# Fitting a minibinder to the helical face of a bacterial metallophosphoesterase

This site on a bacterial metallophosphoesterase poses a problem of mixed chemistry. Its helices display small nonpolar side chains, including alanine, valine and proline, among acidic and basic residues. A binder has to cover the nonpolar surface without stranding those charges away from water or a partner. The candidate here is a 73-residue minibinder built largely of β-strands. All structures are computed, and each outcome reflects a prediction about the interface rather than a measured affinity.

Target sequence: MRIAAIGDLHYKEDSAGLADTILAGVEREADVLLLAGDLADKGRPEEMAVMLADLRKLSIPIVAVVGNHDHESDQHALLYAMMRDAGICVLDCETCEIDGVGFVGTKGFCGGFGARTIATFGERALKSFVGTSVAEAVRLEQAISAIRTERRVAILHYSPIRETLAGESVELYPFLGTSRLAEVLDKCGVNFIVHGHAHHGHPDGSTPGGIPVYNVSRFVLERETTRCYRVLEV

Starting binder: RRRRRRRSVDIYKHKDDDGTTTIFIFRFDYDDGTVTIYVIIRERDDDGNDDVVGVEVITIDSNGNVVVIVRFR

Modelled complex:
């Protein structure tokens, strides 16, 4: 299966036609399109409407996760409903199967990496922040354990590793992802992982367990290649 | 002559009499003569916050007939 992956579309109300540029040729190159979050720039249904109208023309299946920008207006439940109505397989610690390939995905969350992971310091706000990161990883593990296919692909918005963040300010790393996501994926096993979010990051890396990780932010791919999406095989 | 993927996007606003409800209508016209309309309903609360409380999706075929209406909140 050929998989096109792209993140960080950042659709706005005036973005009609953007897909003609950033997804040019995608139906010839891939059998499935993965969207790695930050679909609507401010998370507004108006912005989602423009994106869905642009994507209506594609005949290949679309699998998506939302990103942090899709939550910005607190309307993300409506965004899920709109995308599902348009036939997009939207994953929130959920799975779908297309032609013998299992897809698992979630937005993910941040909190930092390894020994530099943010800990609880006693204050309620920090306990809540750390608790959100932990709960996301637990939900992801539960979703992966339901996959029955041999071939498995994970889709995240937040980064599971530091390597794909190279180019971002180190001070931002705790807000760009968490190693908790990589720990789950290494434990459960997937063929590869795609994510976005790190617009100034690096396109490639691996988990400690050797799983390939691809930063498919369109801003990274525009800088590093001739296309805004990456084609992968599984 | 014809330009490929000419997309017309029309935006209409309507407020109710007391100004608490605003309806936005996004109309997308496609080269194949079909139309997709998103009706987005916003309500303003007493604190001045605007939230989308409803979305309708209307599909119109190339003959001008409404073929699908989906409503969700």
């Amino acid at each position: 299966m050929r998989i096109a992956a792209i993140g960080d579309l950042h659709y706005k109300e005036d973005s009609a036609g953007l897909a003609d540029t950033i997804l040019a040729g995608v139906e010839r190159e891939a059998d499935v399109l993965l969207l790695a979050g930050d679909l609507a720039d401010k998370g507004r249904p108006e912005e989602m409407a423009v994106m869905l109208a642009d994507l209506r023309k594609l005949s290949i299946p679309i699998v998506a996760v939302v990103g942090n920008h899709d939550h910005e207006s607190d309307q993300h439940a409506l965004l899920y409903a709109m995308m599902r109505d348009a036939g997009i397989c939207v994953l929130d610690c959920e799975t779908c199967e297309i032609d013998g390939v299992g897809f698992v995905g979630t937005k993910g969350f941040c909190g930092g990496f390894g020994a530099r992971t943010i800990a609880t310091f006693g204050e309620r706000a920090l306990k809540s922040f750390v608790g959100t990161s932990v709960a996301e990883a637990v939900r992801l593990e539960q979703a992966i354990s339901a996959i029955r296919t041999e071939r498995r692909v994970a889709i995240l918005h937040y980064s599971p590793i530091r390597e794909t963040l190279a180019g971002e300010s180190v001070e931002l790393y705790p807000f760009l992802g968490t190693s908790r996501l990589a720990e789950v994926l290494d434990k459960c096993g997937v063929n590869f992982i795609v994510h976005g979010h790190a617009h100034h990051g690096h396109p490639d890396g691996s988990t400690p367990g050797g799983i390939p990780v691809y930063n498919v932010s369109r801003f990274v791919l525009e800088r590093e290649t001739t296309r805004c999406y990456r084609v992968l095989e599984v | 002559r014809r330009r490929r993927r000419r997309r017309s996007v029309d935006i209409y606003k309507h407020k109710d009499d007391d100004g608490t409800t605003t309806i936005f209508i996004f109309r997308f016209d496609y080269d194949d003569g079909t139309v997709t309309i998103y009706v987005i309903i916003r309500e303003r609360d007493d604190d001045g916050n605007d939230d989308v409380v409803g979305v309708e999706v209307i599909t119109i075929d190339s003959n001008g007939n409404v073929v699908v209406i989906v409503r969700f909140r």

In the starting model, binder Phe26, Phe28, Tyr38 and Ile40 cover the target helix from Pro45 to Ala53, while binder Val52, Val55, Val70 and Phe72 meet the target stretch from Gln75 to Asp85. Every change is made in the binder, on the best design so far.

## 1. p.Arg4Val

Binder Arg4 sits in the N-terminal loop and makes no lasting contact with the target. With valine there, predicted affinity is lower, and the starting design stays.

The variant cannot be placed reliably on the target, so its contacts offer no explanation.

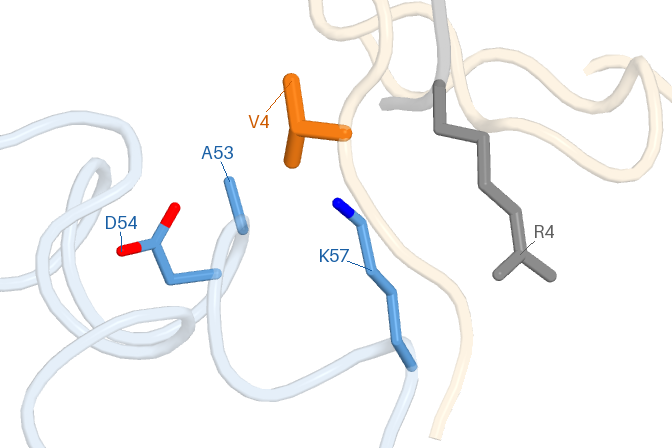
The p.Arg4Val change is overlaid on the earlier pose near target Ala53, Asp54 and Lys57, with the old side chain gray, the new one orange and target residues blue. Here and below, any dashes link polar atoms that lie close in one sampled model; a bond that most other predictions lack is treated as absent in the text.

## 2. p.Thr34Gln + p.Val70Lys

Binder Thr34, on strand 3, hydrogen-bonds to target Arg56, and binder Val70, on strand 5, rests against target Asp85. The pair is predicted to destabilize the complex and is dropped.

No dependable pose emerges. A lysine near an aspartate suggests a salt bridge, but there is no evidence for one here, and neither change can be blamed alone.

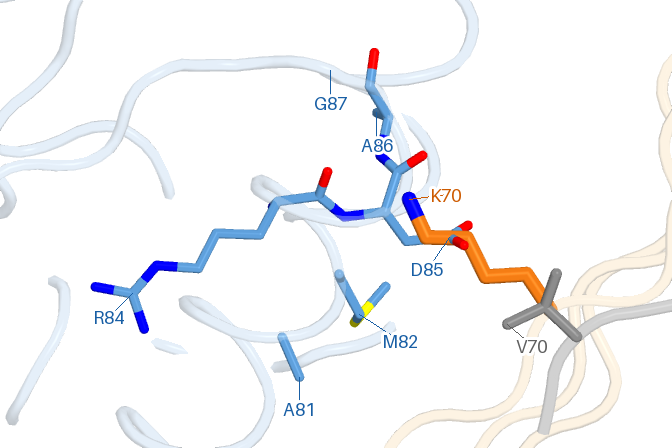
The p.Val70Lys change is superimposed on the earlier pose beside target Ala81, Met82, Arg84 and Asp85.

## 3. p.Arg7Tyr + p.Val70Asn

Binder Arg7, on strand 1, has no regular partner, while binder Val70 touches target Asp85. Predicted affinity is essentially unchanged, so the starting design remains the best design so far.

Tyr7 now lies against target Ala16, and Asn70 hydrogen-bonds to Asp85. Binder Val55 and Phe72 reach target Leu78, although Phe72 leaves target Met82. An added hydrogen bond need not bring a net gain, perhaps because both partners must first give up water.

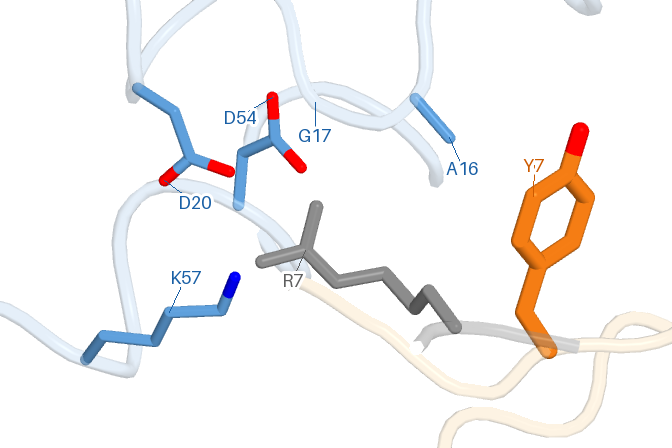
The p.Arg7Tyr change is shown with target Ala16, Gly17 and Asp20.

## 4. p.Arg7Glu + p.Phe72Leu

Binder Arg7 is still unengaged, and binder Phe72, on strand 5, covers target Ala81, Met82 and Asp85. The modelled interface improves greatly, and both changes are carried forward.

Glu7 touches target Ala16, Leu72 retains Met82 and Asp85, and binder Val55 gains target Leu78. The smaller leucine may let the sheet settle against the helix, while glutamate may relieve repulsion within the arginine-rich N-terminus. This round does not separate their contributions.

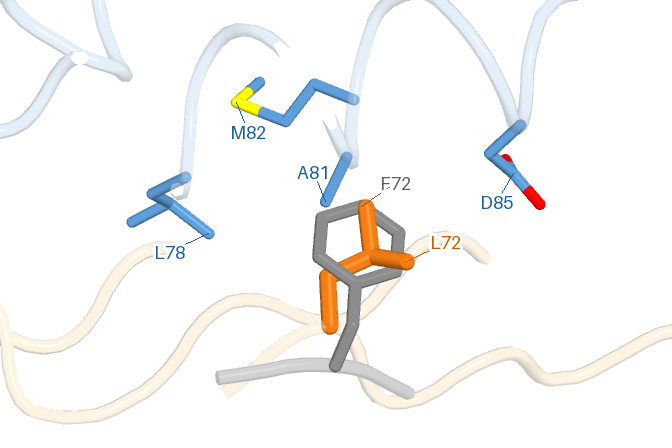
The p.Phe72Leu change is shown among target Leu78, Ala81, Met82 and Asp85.

## 5. p.Leu72Ile + p.Arg73Tyr

Binder Leu72 contacts target Met82 and Asp85. Its neighbour Arg73 hydrogen-bonds to target Gln75 and lies along target Leu78. Predicted affinity is much lower, and neither change is kept.

Ile72 holds the same partners and adds target Ala81. Tyr73 keeps Leu78 but lacks the hydrogen bond, and binder Phe26 loses target Val50. The missing bond is one plausible cause, and the β-branched shape of isoleucine is another.

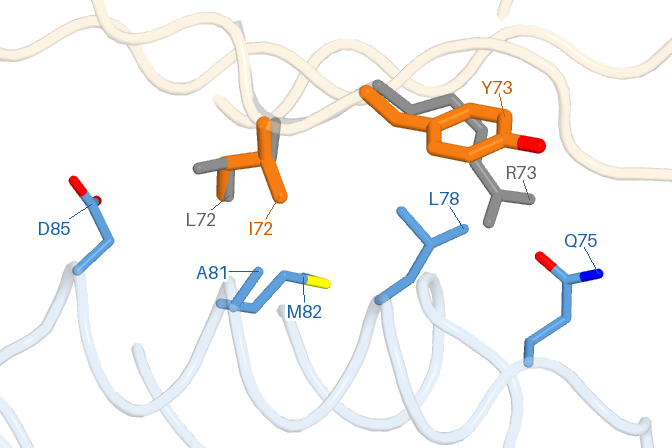
The p.Leu72Ile + p.Arg73Tyr changes appear beside target Gln75, Leu78, Met82 and Asp85.

## 6. p.Tyr30Gln + p.Val52Leu

Binder Tyr30, on strand 2, hydrogen-bonds to the backbone of target Ala53 and leans on target Arg56 and Lys57. Binder Val52, on strand 4, meets target Pro45 and Leu78. Together the changes are predicted to destabilize the complex strongly, and they are discarded.

The variant's placement is uncertain. Losing the aromatic ring or crowding the valine site could each be responsible.

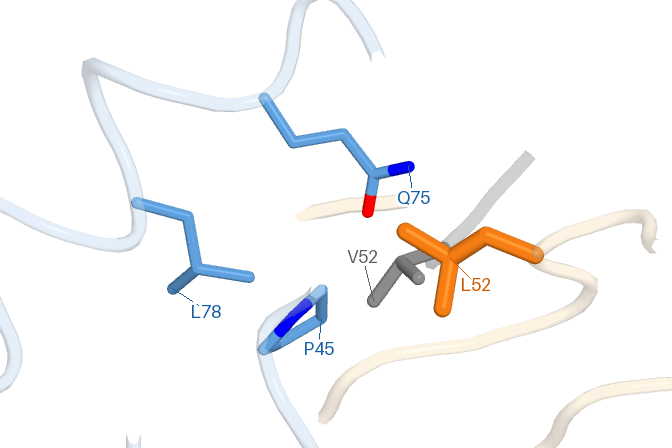
The p.Val52Leu change is drawn with target Pro45, Gln75 and Leu78.

## 7. p.Arg3Met + p.Asp51Leu

Binder Arg3, in the loop, only grazes target Lys57, and binder Asp51, on strand 4, hydrogen-bonds to target Gln75. The modelled interface deteriorates sharply, leaving the round 4 design in place.

There is no trustworthy pose to inspect. Leucine's side chain cannot hydrogen-bond, which may matter, but the two changes remain confounded.

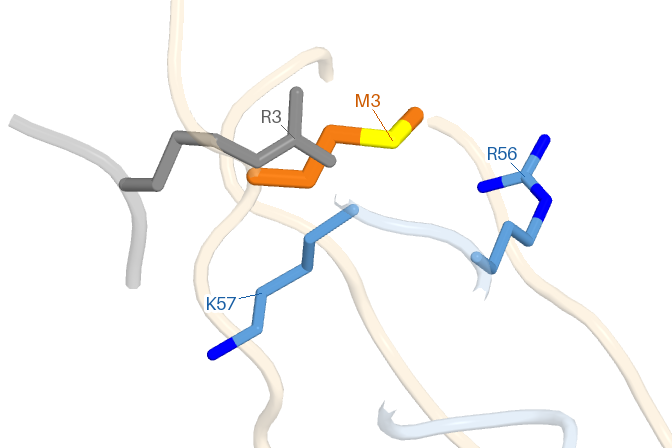
The p.Arg3Met change is overlaid on the earlier pose near target Arg56 and Lys57.

## 8. p.Asp50Gln

Binder Asp50, on strand 4, has no persistent target contact. Glutamine gives much lower predicted affinity and is not retained.

The model finds no reliable binding arrangement, and contacts do not account for the loss. Aspartate might support the binder's local structure or its charge balance.

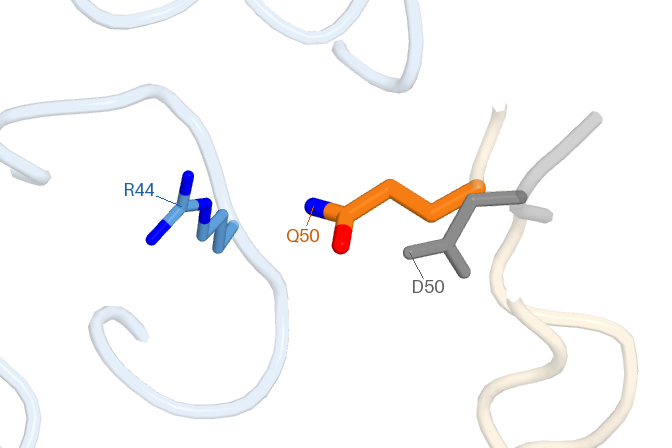
The p.Asp50Gln change is shown with target Arg44.

## 9. p.Tyr30Phe

This change removes only the hydroxyl of binder Tyr30, which bonds to the target Ala53 backbone while its ring meets target Arg56 and Lys57. Predicted affinity is lower, so tyrosine stays.

Phe30 still contacts Ala53 and Arg56, and binder Phe28 gains target Ala49, but the hydrogen bond is gone. Because this is a single change, it suggests that the hydroxyl contributes something that ring packing cannot replace.

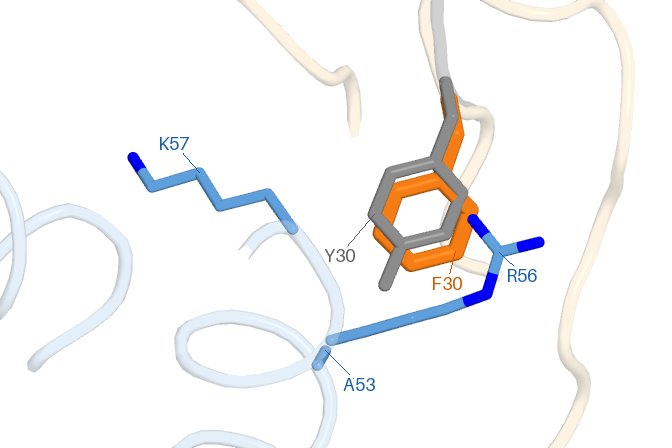
The p.Tyr30Phe change appears beside target Ala53, Arg56 and Lys57.

## 10. p.Phe24Lys

Binder Phe24, on strand 2, makes only glancing contact with target Glu46. Lysine is predicted to stabilize the complex substantially and joins the best design so far.

Lys24 forms a salt bridge with target Glu13. The likely benefit is that a poorly used hydrophobic ring in acidic surroundings gives way to a flexible, positively charged side chain that reaches a partner.

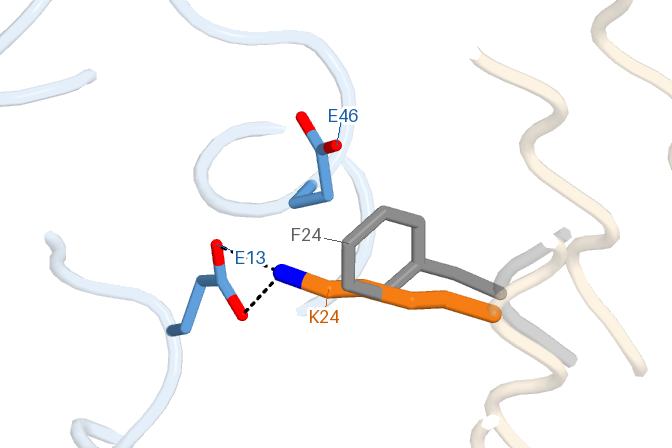
The p.Phe24Lys change is drawn with target Glu13 and Glu46.

## 11. p.Tyr30Glu

Binder Tyr30 still bonds to the target Ala53 backbone and touches target Arg56 and Lys57. With glutamate, the modelled interface deteriorates markedly, and the change is rejected.

Glu30 scarcely reaches Arg56. Binder Thr34 and Thr36 lose their hydrogen bonds to that arginine, although binder Tyr38 gains one. Complementary charge appears to be a poor substitute for the reach and packing of tyrosine.

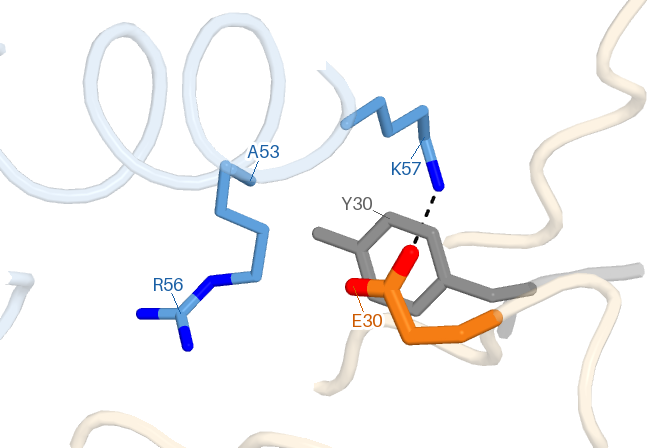
The p.Tyr30Glu change is shown near target Ala53, Arg56 and Lys57.

## 12. p.Arg1Ser + p.Arg4Phe

Binder Arg1 brushes target Glu27. Binder Arg4, unengaged at the start, now touches target Ala16 and forms a salt bridge with target Asp54. Predicted affinity is higher, and both changes are adopted.

Ser1 hydrogen-bonds to Glu27, while Phe4 spreads across target Ala16, Ala53, Asp54 and Lys57. Binder Arg2 gains packing with Lys57 and binder Thr36 with target Arg56, though binder Thr34 loses its bond to Arg56. Broad ring contact may outweigh the lost salt bridge, but serine could share the credit.

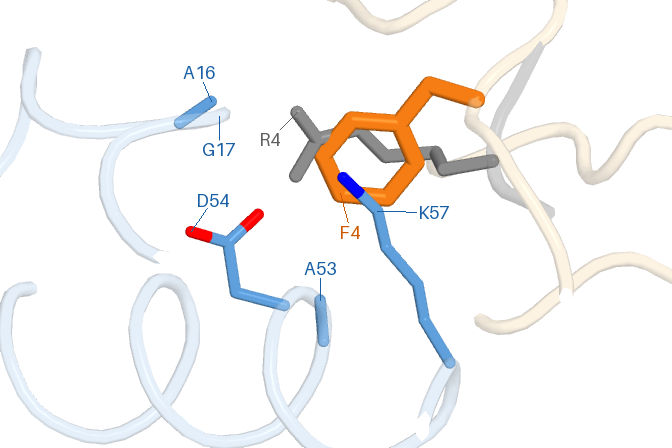
The p.Arg4Phe change appears among target Ala16, Ala53, Asp54 and Lys57.

## 13. p.Tyr30Asp + p.Val55Ile

Binder Tyr30 bonds to the target Ala53 backbone and touches target Lys57. Binder Val55, on strand 4, sits against target Leu78 and Met82. This combination has far lower predicted affinity and is set aside.

Asp30 hardly meets Lys57, and Ile55 exchanges Met82 for target Pro45. The binder's loop also loosens, with Arg2 leaving target Arg56 and Lys57 and Phe4 leaving target Ala16. The result fits the other losses at position 30, although isoleucine may add a cost of its own.

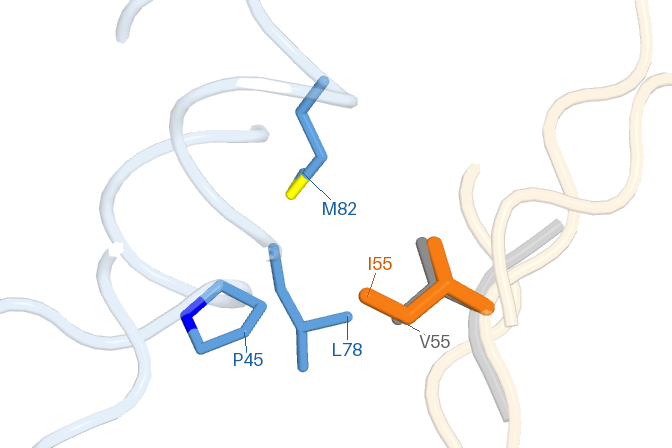
The p.Val55Ile change is drawn with target Pro45, Leu78 and Met82.

## 14. p.Arg42Tyr

Binder Arg42, on strand 3, forms a salt bridge with target Glu46. Tyrosine is predicted to destabilize the complex severely, so arginine remains.

Tyr42 hydrogen-bonds to Glu46, but binder Val52 loses target Gln75 and Leu78, and binder Val70 loses target Asp85. A neutral hydrogen bond apparently cannot replace the charge pair, which may help to position the whole sheet.

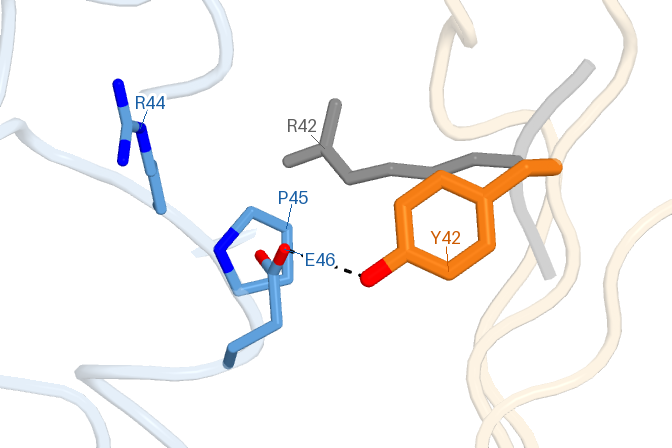
The p.Arg42Tyr change is shown beside target Arg44, Pro45 and Glu46.

## 15. p.Val55Trp

Binder Val55 contacts target Leu78 and Met82. Predicted affinity is much lower with tryptophan, and the best design so far stands.

The variant has no convincing pose. The indole ring is probably too bulky for the space that valine occupies, though no contacts confirm this.

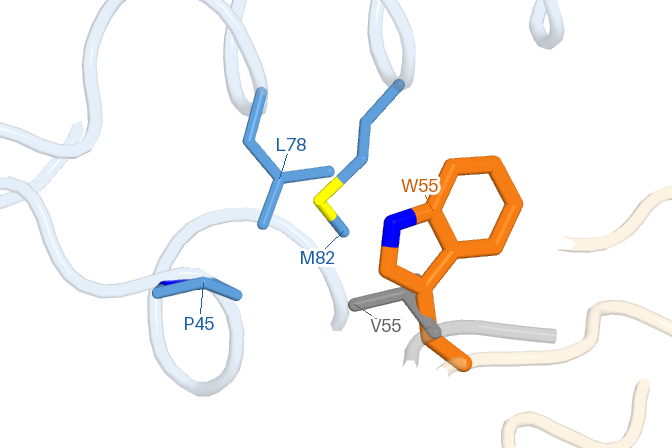
The p.Val55Trp change is superimposed on the earlier pose near target Pro45, Leu78 and Met82.

## The resulting design

The overall best is the round 12 design, carrying p.Arg1Ser + p.Arg4Phe + p.Arg7Glu + p.Phe24Lys + p.Phe72Leu. Its interface is modelled with confidence, and its predicted affinity is much higher than that of the starting binder.

Final binder: SRRFRRESVDIYKHKDDDGTTTIKIFRFDYDDGTVTIYVIIRERDDDGNDDVVGVEVITIDSNGNVVVIVRLR

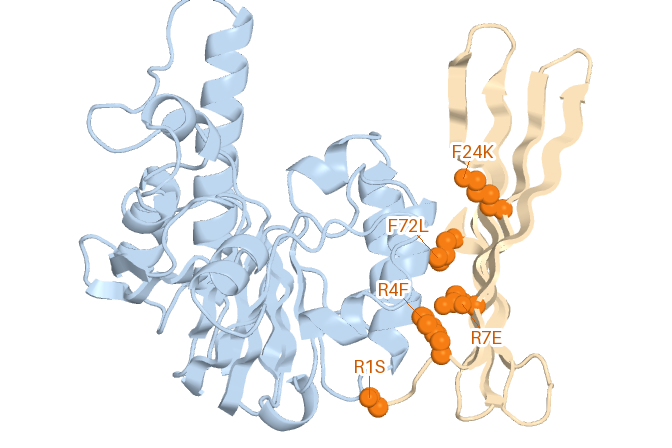
The whole final complex shows the target in pale blue and the binder in pale orange, with side chains that differ from the start as orange spheres.

## What this target wants from a binder

The predictions favor a nonpolar centre. Binder Phe26, Phe28, Tyr38 and Ile40 cover the target helix around Ala49 and Val50. Compact aliphatic residues, binder Val52, Val55 and Leu72, suit the surface around target Leu78 and Met82.

Around that centre, they favor specific polar partners: tyrosine at binder position 30 for the target Ala53 backbone, and positive charges at binder positions 24 and 42 for target Glu13 and Glu46. Binder Ser1 with Phe4, and Glu7 with Leu72, are supported only as pairs. Keeping binder Arg73 bonded to target Gln75 also looks favorable, though that evidence comes from a double change.

The predictions disfavor replacing binder Tyr30, neutralizing position 42 or placing a large ring at position 55. They also caution against treating a residue such as binder Asp50 as expendable merely because it has no steady partner on the target.